# Mutating a minibinder against a Corynebacterium HD/PDEase domain

The binder covers a highly charged surface of an HD/PDEase domain-containing protein from Corynebacterium. Acidic patches lie beside lysines, arginines and tyrosines, spread over helices, short strands and loops.

Target sequence: MTNFATHPDATIRAAHALAARAHADDVRPGPGGADEPYLRHVERVAEMVEAVGGTPDMIAAALLHDVAEDHPETWESERAGLPADVVKHVEALTKRDGEDYADFVDRAAADERSRAIKLADVRDNHGGLGNLPTDTDAERARVDKLRARYSAALERLERDSGE

Starting binder, 80 residues: DPKRREKEELLRELGELVAAAPRRDPAELLPYFRQVRFLARRLRRRPAPSDPEVRARLSEYEAAFAEVFGDAADNVFNSP

Modelled complex:
């Protein structure tokens, strides 16, 4: 695992510190149905972006890609201290009012750099579906809907990338 | 317990928003959907997605919301 807190690049270190503060109390379903720190999700996304040769700004944006969505006040107060390209990528990766998911995916994919980040994000979410609760019919139906949504997004993102 | 208080407040707020769904003016729908989406995402993040009360209440609220808004409910309650 890459240690982003001690990464050689200063922009990546700053983005990781911000993500760690913003998501300090945030969790998501983890292996075995136990909660995991949300920071682990954004770190996995950033690891995938780094593995495919993403720039420091892309890696930083991957770490921050949910901060505007989940912690908008933190984002507004902190974004002025970030490079403009990092801010641009995070905002391209933040869903807009009235935008359905397919349109959001298409908009994120319009720039090759934000597309690579969105692809990594969807891969992590798709790979984590087995961690979601399925004790009721409603919970099983939700997982089925999410699986269909992520599978469709992957087809669009991988096809558009020329993979 | 501050986490328990936050959970109870978020569940109450979301429940009130869902109960108000039949009274919403169409011109208010986008800000209303944004609020519902934000609270649902916060509940899945900040008490815990494994919390049995949060799981049961989110399922209940999504079903009630879907009775009014149909397919839009999925985009609002299950936005990644």
């Amino acid at each position: 695992m890459t240690n982003f807190a001690t990464h050689p690049d200063a922009t990546i270190r700053a983005a990781h510190a911000l993500a760690a503060r913003a998501h300090a109390d945030d969790v998501r379903p983890g292996p075995g149905g136990a909660d995991e720190p949300y920071l682990r999700h954004v770190e996995r996304v950033a690891e995938m972006v780094e593995a495919v040769g993403g720039t420091p700004d892309m890696i930083a944006a991957a770490l921050l890609h949910d901060v505007a969505e989940d912690h908008p006040e933190t984002w507004e107060s902190e974004r002025a201290g970030l490079p403009a390209d990092v801010v641009k990528h995070v905002e391209a990766l933040t869903k807009r009012d009235g935008e359905d998911y397919a349109d959001f995916v298409d908009r994120a994919a319009a720039d090759e750099r934000s597309r690579a980040i969105k692809l990594a994000d969807v891969r992590d979410n798709h790979g984590g579906l087995g961690n979601l609760p399925t004790d009721t019919d409603a919970e099983r139906a939700r997982v089925d809907k999410l699986r269909a949504r992520y599978s469709a997004a992957l087809e669009r993102l991988e096809r558009d990338s020329g993979e | 317990d501050p986490k328990r208080r936050e959970k109870e407040e978020l569940l109450r707020e979301l429940g009130e928003l869902v109960a108000a769904a039949p009274r919403r003016d169409p011109a208010e729908l986008l800000p209303y959907f944004r609020q519902v989406r934000f609270l649902a995402r916060r509940l899945r993040r900040r008490p815990a997605p494994s919390d049995p009360e949060v799981r049961a209440r989110l399922s209940e609220y999504e079903a009630a919301f879907a009775e009014v808004f149909g397919d839009a409910a999925d985009n609002v309650f299950n936005s990644p």

All structures here are predicted, and the outcomes are computed from their interfaces rather than measured. Each trial mutates the working design, the best binder so far, and is compared with it.

## Trial 1: A48S, N78L and S79A

Would you expect A48S, N78L and S79A to destabilise the complex?

Result: No, it is predicted to be stabilised, and this becomes the working design.

In the binder's loops, S48 gains a hydrogen bond to target D35, and the A79 backbone gains one to target R142. L78 gives up asparagine's bond to R142 but packs against target K145, L146 and R149, whose carbon-rich side chains suit leucine. No mutation can take sole credit.

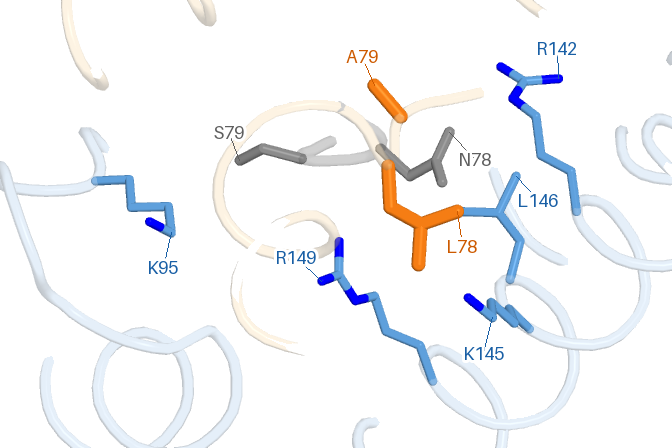
N78L and S79A near target R142, K145, L146 and R149, with old side chains gray, new ones orange and target residues blue. Dashes in these pictures mark polar contacts in a single prediction; a bond that most other predictions lack is treated as absent in the text.

## Trial 2: R41N

Does R41N sacrifice binding strength?

Result: Yes, predicted strength falls.

R41, on the binder's second helix, forms salt bridges with target D66, E69 and D70. Short, neutral asparagine keeps only a hydrogen bond to E69, suggesting that this acidic cluster needs reach and positive charge.

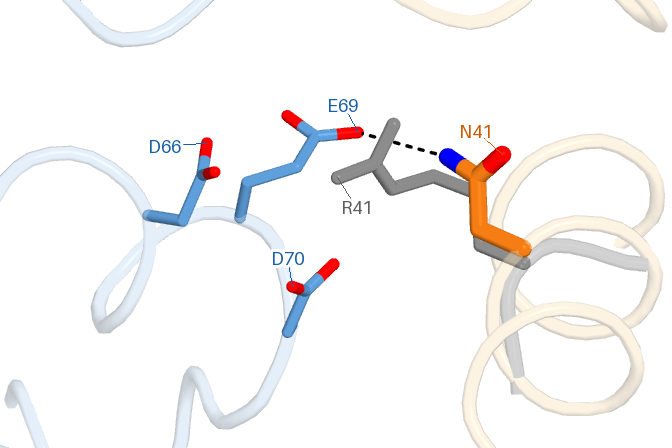
R41N beside target D66, E69 and D70.

## Trial 3: R37I

Is R37I better, worse or the same for binding?

Result: Far worse, by prediction.

A helical turn earlier, binder R37 pairs with target E69 and lies near target K95. Isoleucine only grazes E69, and its hydrocarbon is probably a poor neighbour for these charges.

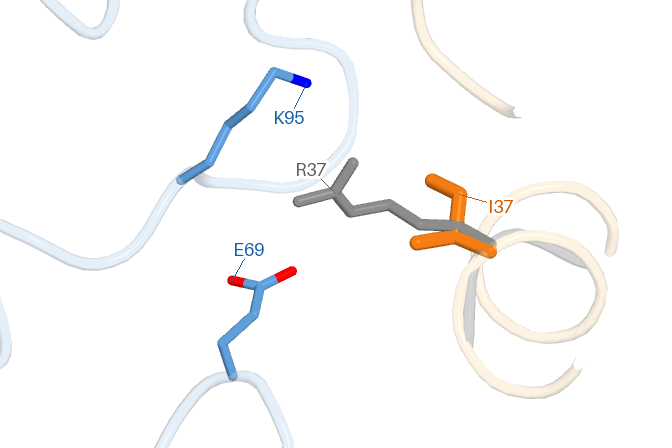
R37I beside target E69 and K95.

## Trial 4: F38W

With F38W, should we expect the binder to improve?

Result: No, expect no meaningful change.

F38, on the same helix, rests against target P72. Tryptophan only brushes P72, E69 and D70, so the larger ring seems tolerated without adding grip.

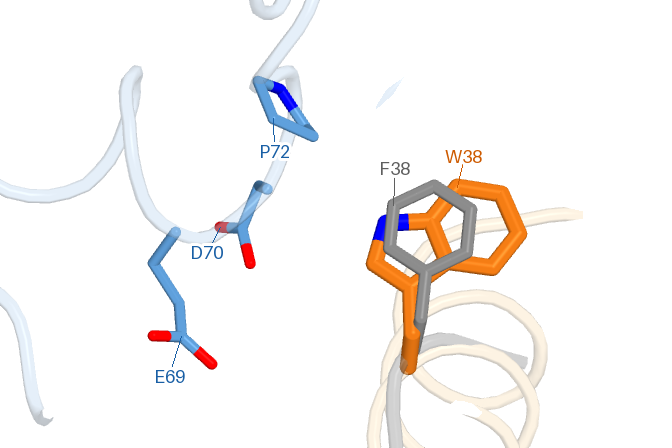
F38W near target E69, D70 and P72.

## Trial 5: R37H, R46V and R55I

Suppose we introduce R37H, R46V and R55I. What happens to binding?

Result: Predicted binding decreases.

H37 holds target E69 by a hydrogen bond in place of a salt bridge. V46, in a loop, loses the salt bridge to target D26, and I55, on the third helix, loses those to target D135 and E139. The combined loss of charge pairing probably matters.

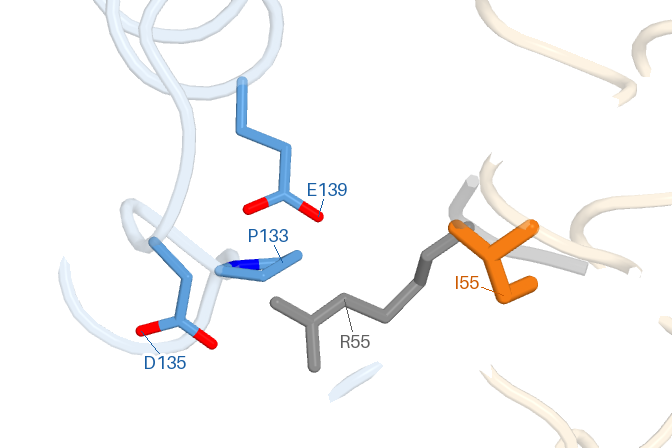
R55I near target P133, D135 and E139.

## Trial 6: R41I

Would you expect R41I to destabilise the complex?

Result: Yes, a large loss of stability is predicted.

Isoleucine still leans on target E69, but arginine's salt bridges vanish. Unlike asparagine, it offers the acids no hydrogen bond, which may explain the steeper decline.

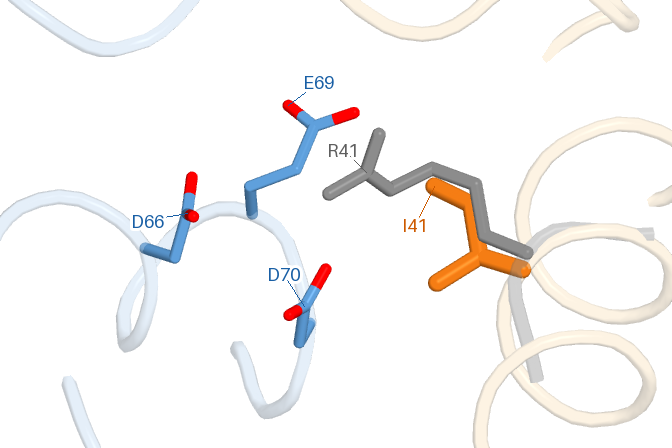
R41I beside target D66, E69 and D70.

## Trial 7: A79D

Does A79D sacrifice binding strength?

Result: No, predicted strength is about preserved.

This tail position bonds to target R142 through its backbone, which aspartate can do as well as alanine.

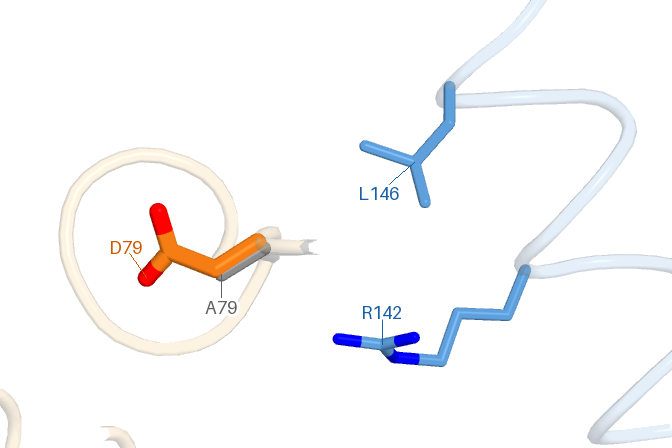
A79D near target R142 and L146.

## Trial 8: P22G, S48A and A79S

Is the variant with P22G, S48A and A79S better, worse or the same?

Result: Worse, in the prediction.

A48 loses the hydrogen bond to target D35, as does nearby binder S50, and the backbone at 79 shifts from target R142 to R149. Position 22 makes no lasting contact either way, though glycine could loosen its loop. The effects cannot be separated.

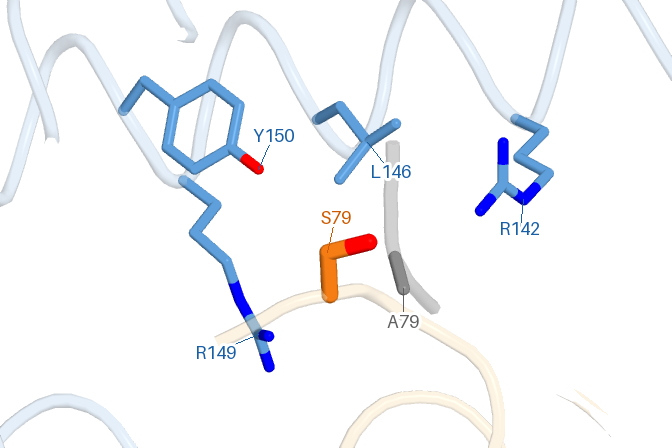
A79S near target R142, L146, R149 and Y150.

## Trial 9: R37K, R44M and S50D

If we introduce R37K, R44M and S50D, should the binder improve?

Result: No, expect a decline.

K37 pairs with target D97 instead of E69, and M44 removes a positive charge near target R142. D50 loses serine's bonds to target G33 and D35, perhaps repelled by the latter. Binder R41 also lets go of D66 and D70, so several causes are plausible.

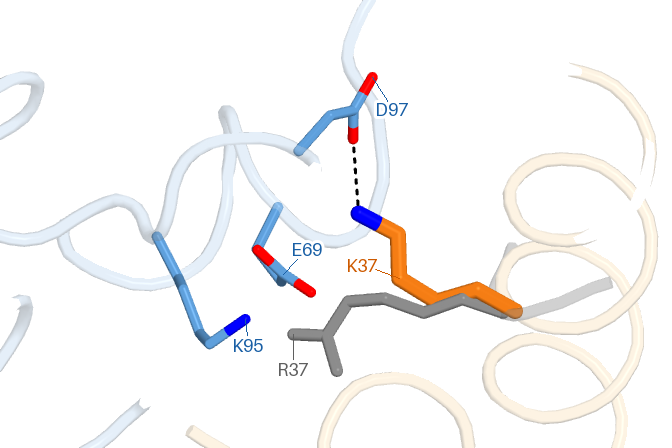
R37K near target E69, K95 and D97.

## Trial 10: R37Q

What happens to binding with R37Q?

Result: Predicted binding stays about level.

Glutamine replaces the salt bridge to target E69 with a hydrogen bond and removes the like charge near target K95. Set beside isoleucine, it suggests that polarity matters more here than charge.

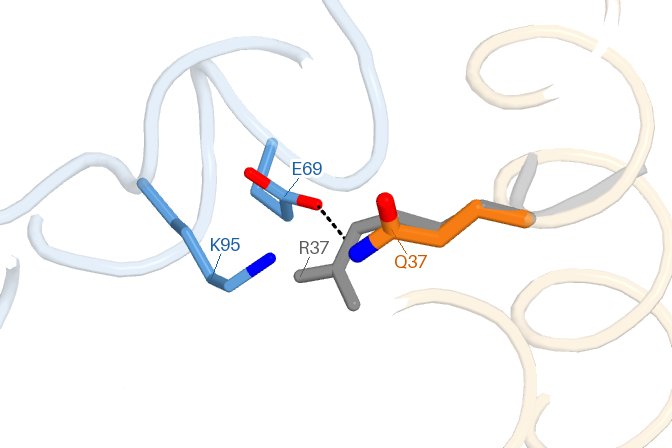
R37Q beside target E69 and K95.

## Trial 11: R34Y, R44Q and R45N

Would you expect R34Y, R44Q and R45N to destabilise the complex?

Result: Yes, it is likely destabilised.

All sit on the second helix. Y34 still touches target D97 but loses the salt bridge, while Q44 barely reaches the target. N45 keeps the backbone bond to target V27 but loses the salt bridge to D70. Lost charge pairs may again be responsible.

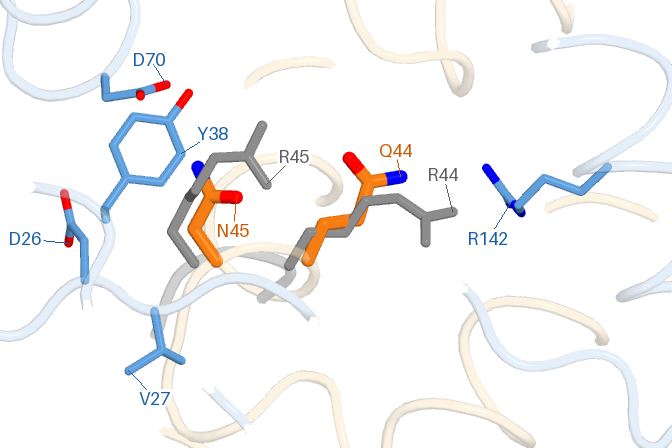
R45N and R44Q near target D26, V27, Y38, D70 and R142.

## Trial 12: F38H, L78D and A79D

Do F38H, L78D and A79D sacrifice binding strength?

Result: Yes, predicted strength drops sharply.

H38 only skims target P72. D78 abandons leucine's packing against target K145, L146 and R149 for a salt bridge with K95. D79 keeps its backbone bond and is tolerated alone, so suspicion falls on the other mutations or on the adjacent negative charges.

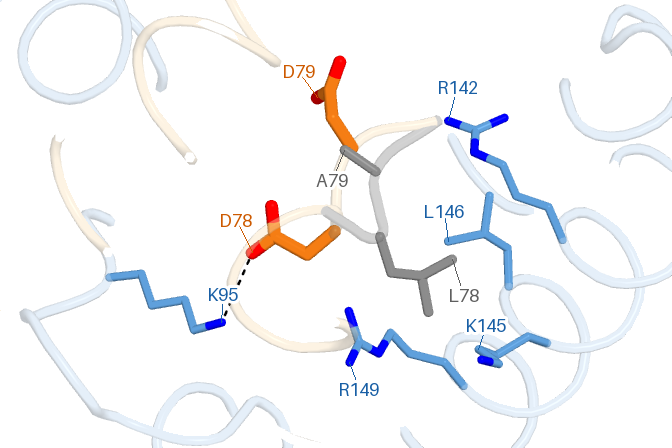
L78D and A79D near target K95, R142, K145, L146 and R149.

## Trial 13: R37E

Is R37E better, worse or the same?

Result: About the same, as modelled.

Reversing the charge swaps partners: glutamate pairs with target K95 and faces a like charge in E69. Lying between opposite charges, this position can apparently use either.

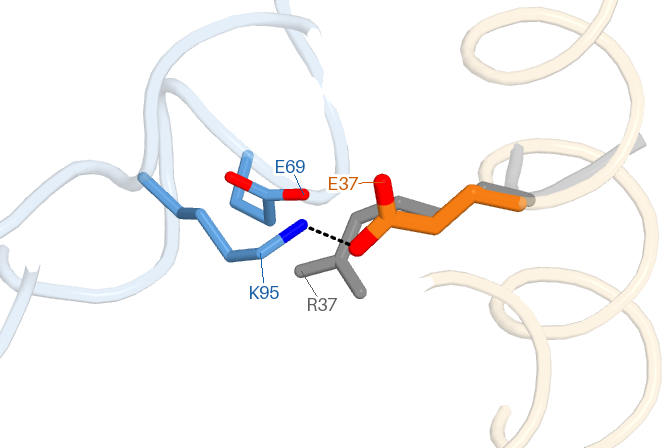
R37E beside target E69 and K95.

## Trial 14: P80H

With P80H, should we expect the binder to improve?

Result: Yes, improvement is expected, and P80H joins the working design.

The terminal proline bonds to target R142 through its backbone. Histidine instead forms hydrogen bonds with target R28 and Y150 and nestles against N125, L132 and Y150. A ring that both packs and bonds seems to suit this partly polar site.

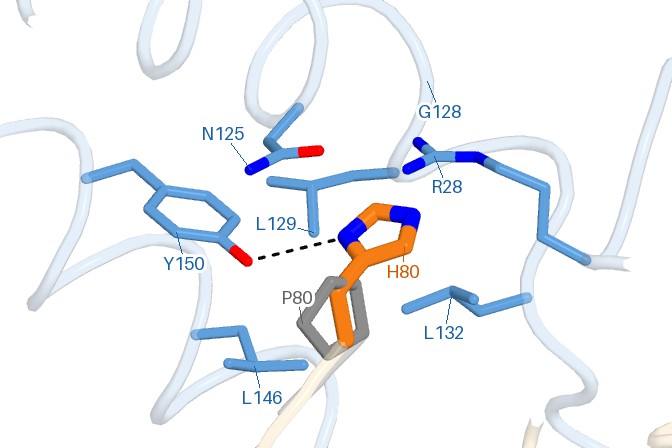
P80H among target R28, N125, L132 and Y150.

## Trial 15: N75D

Suppose we introduce N75D. What happens to binding?

Result: Predicted binding hardly moves.

On the fourth helix, aspartate keeps asparagine's bond to the target Y101 backbone. It gains a salt bridge with target R149, but loses a backbone bond to K95 and sits against negative D100. These changes may cancel.

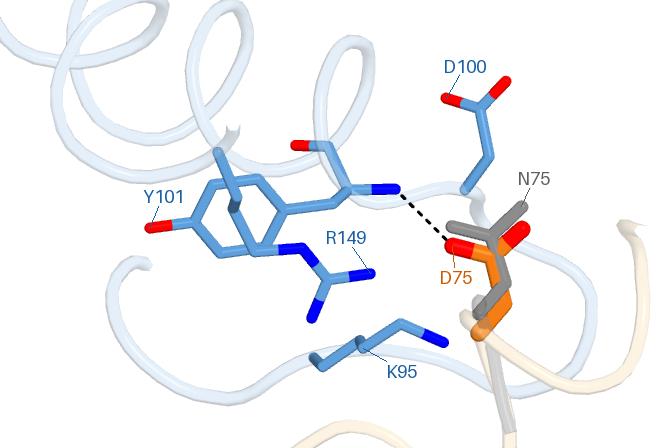
N75D near target K95, D100, Y101 and R149.

## Trial 16: A27G, P49A and S59T

Would you expect A27G, P49A and S59T to destabilise the complex?

Result: Yes, lower stability is predicted.

P49 lies against target V27, R28, P29 and D35. Alanine loses this packing, and the flanking serines release D35, so proline may shape the loop. Positions 27 and 59 have little or no target contact, though either mutation could unsettle its helix.

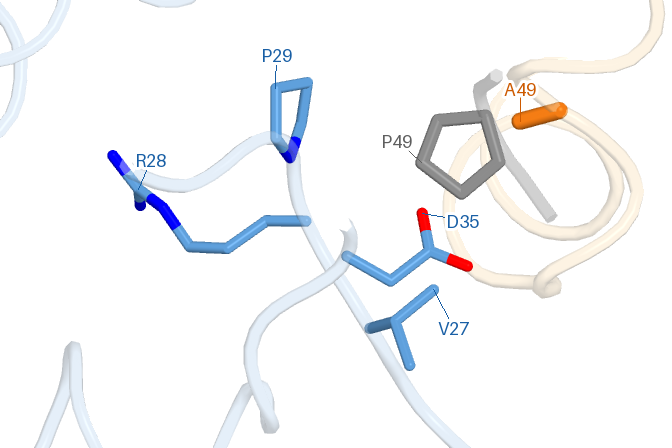
P49A near target V27, R28, P29 and D35.

## Trial 17: S48A, L78D and H80V

Do S48A, L78D and H80V sacrifice binding strength?

Result: Yes, the predicted loss is large.

A48 releases target D35. D78 gains a salt bridge with target R149 but loses leucine's broad packing, and V80 keeps only contact with target Y150. Each could contribute.

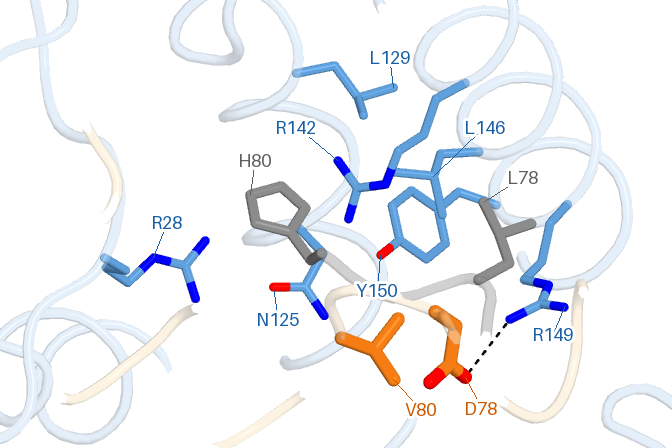
H80V and L78D near target R28, N125, L146, R149 and Y150.

## Trial 18: F38Q

Is F38Q better, worse or the same?

Result: Far worse, by prediction.

Glutamine scarcely reaches target P72, and the binder's S48, S50 and H80 lose side-chain hydrogen bonds. Tryptophan also touches P72 only lightly, so that contact alone cannot explain the drop. A large hydrophobic ring may help seat the helix.

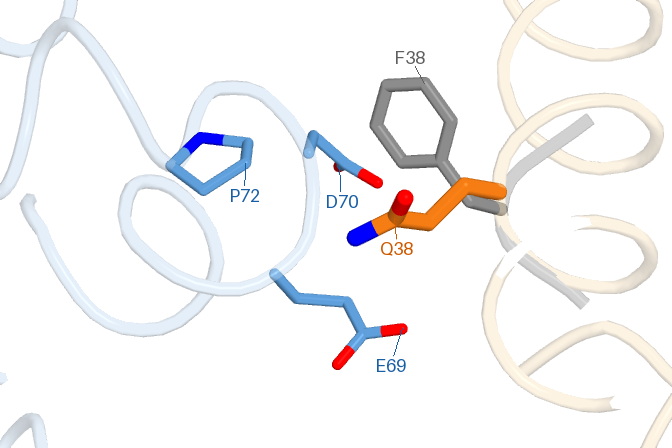
F38Q near target E69, D70 and P72.

## The final design

The best design, from trial 14, carries A48S, N78L, S79A and P80H. It is predicted to bind far better than the start, with a confidently modelled interface.

Final sequence: DPKRREKEELLRELGELVAAAPRRDPAELLPYFRQVRFLARRLRRRPSPSDPEVRARLSEYEAAFAEVFGDAADNVFLAH

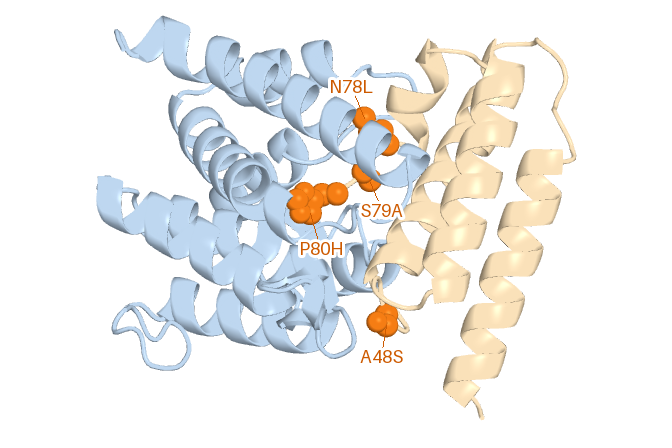
The final complex, with the target pale blue, the binder pale orange and side chains that differ from the start as orange spheres.

## What this target wants

The predictions favor arginine at binder position 41 against the target's acidic D66, E69 and D70, a large hydrophobic aromatic at 38, and histidine at 80 by target R28 and Y150. Position 37 accepts arginine, glutamine or glutamate, while 75 and 79 tolerate aspartate.

On evidence from grouped mutations, they also favor leucine at 78 against target L146 and its neighbours, the S48–P49–S50 loop at target D35, and arginines at 34, 45, 46 and 55 facing target acids.

They argue against isoleucine at 37, isoleucine or asparagine at 41, glutamine at 38 and, less certainly, aspartate at 50 or 78.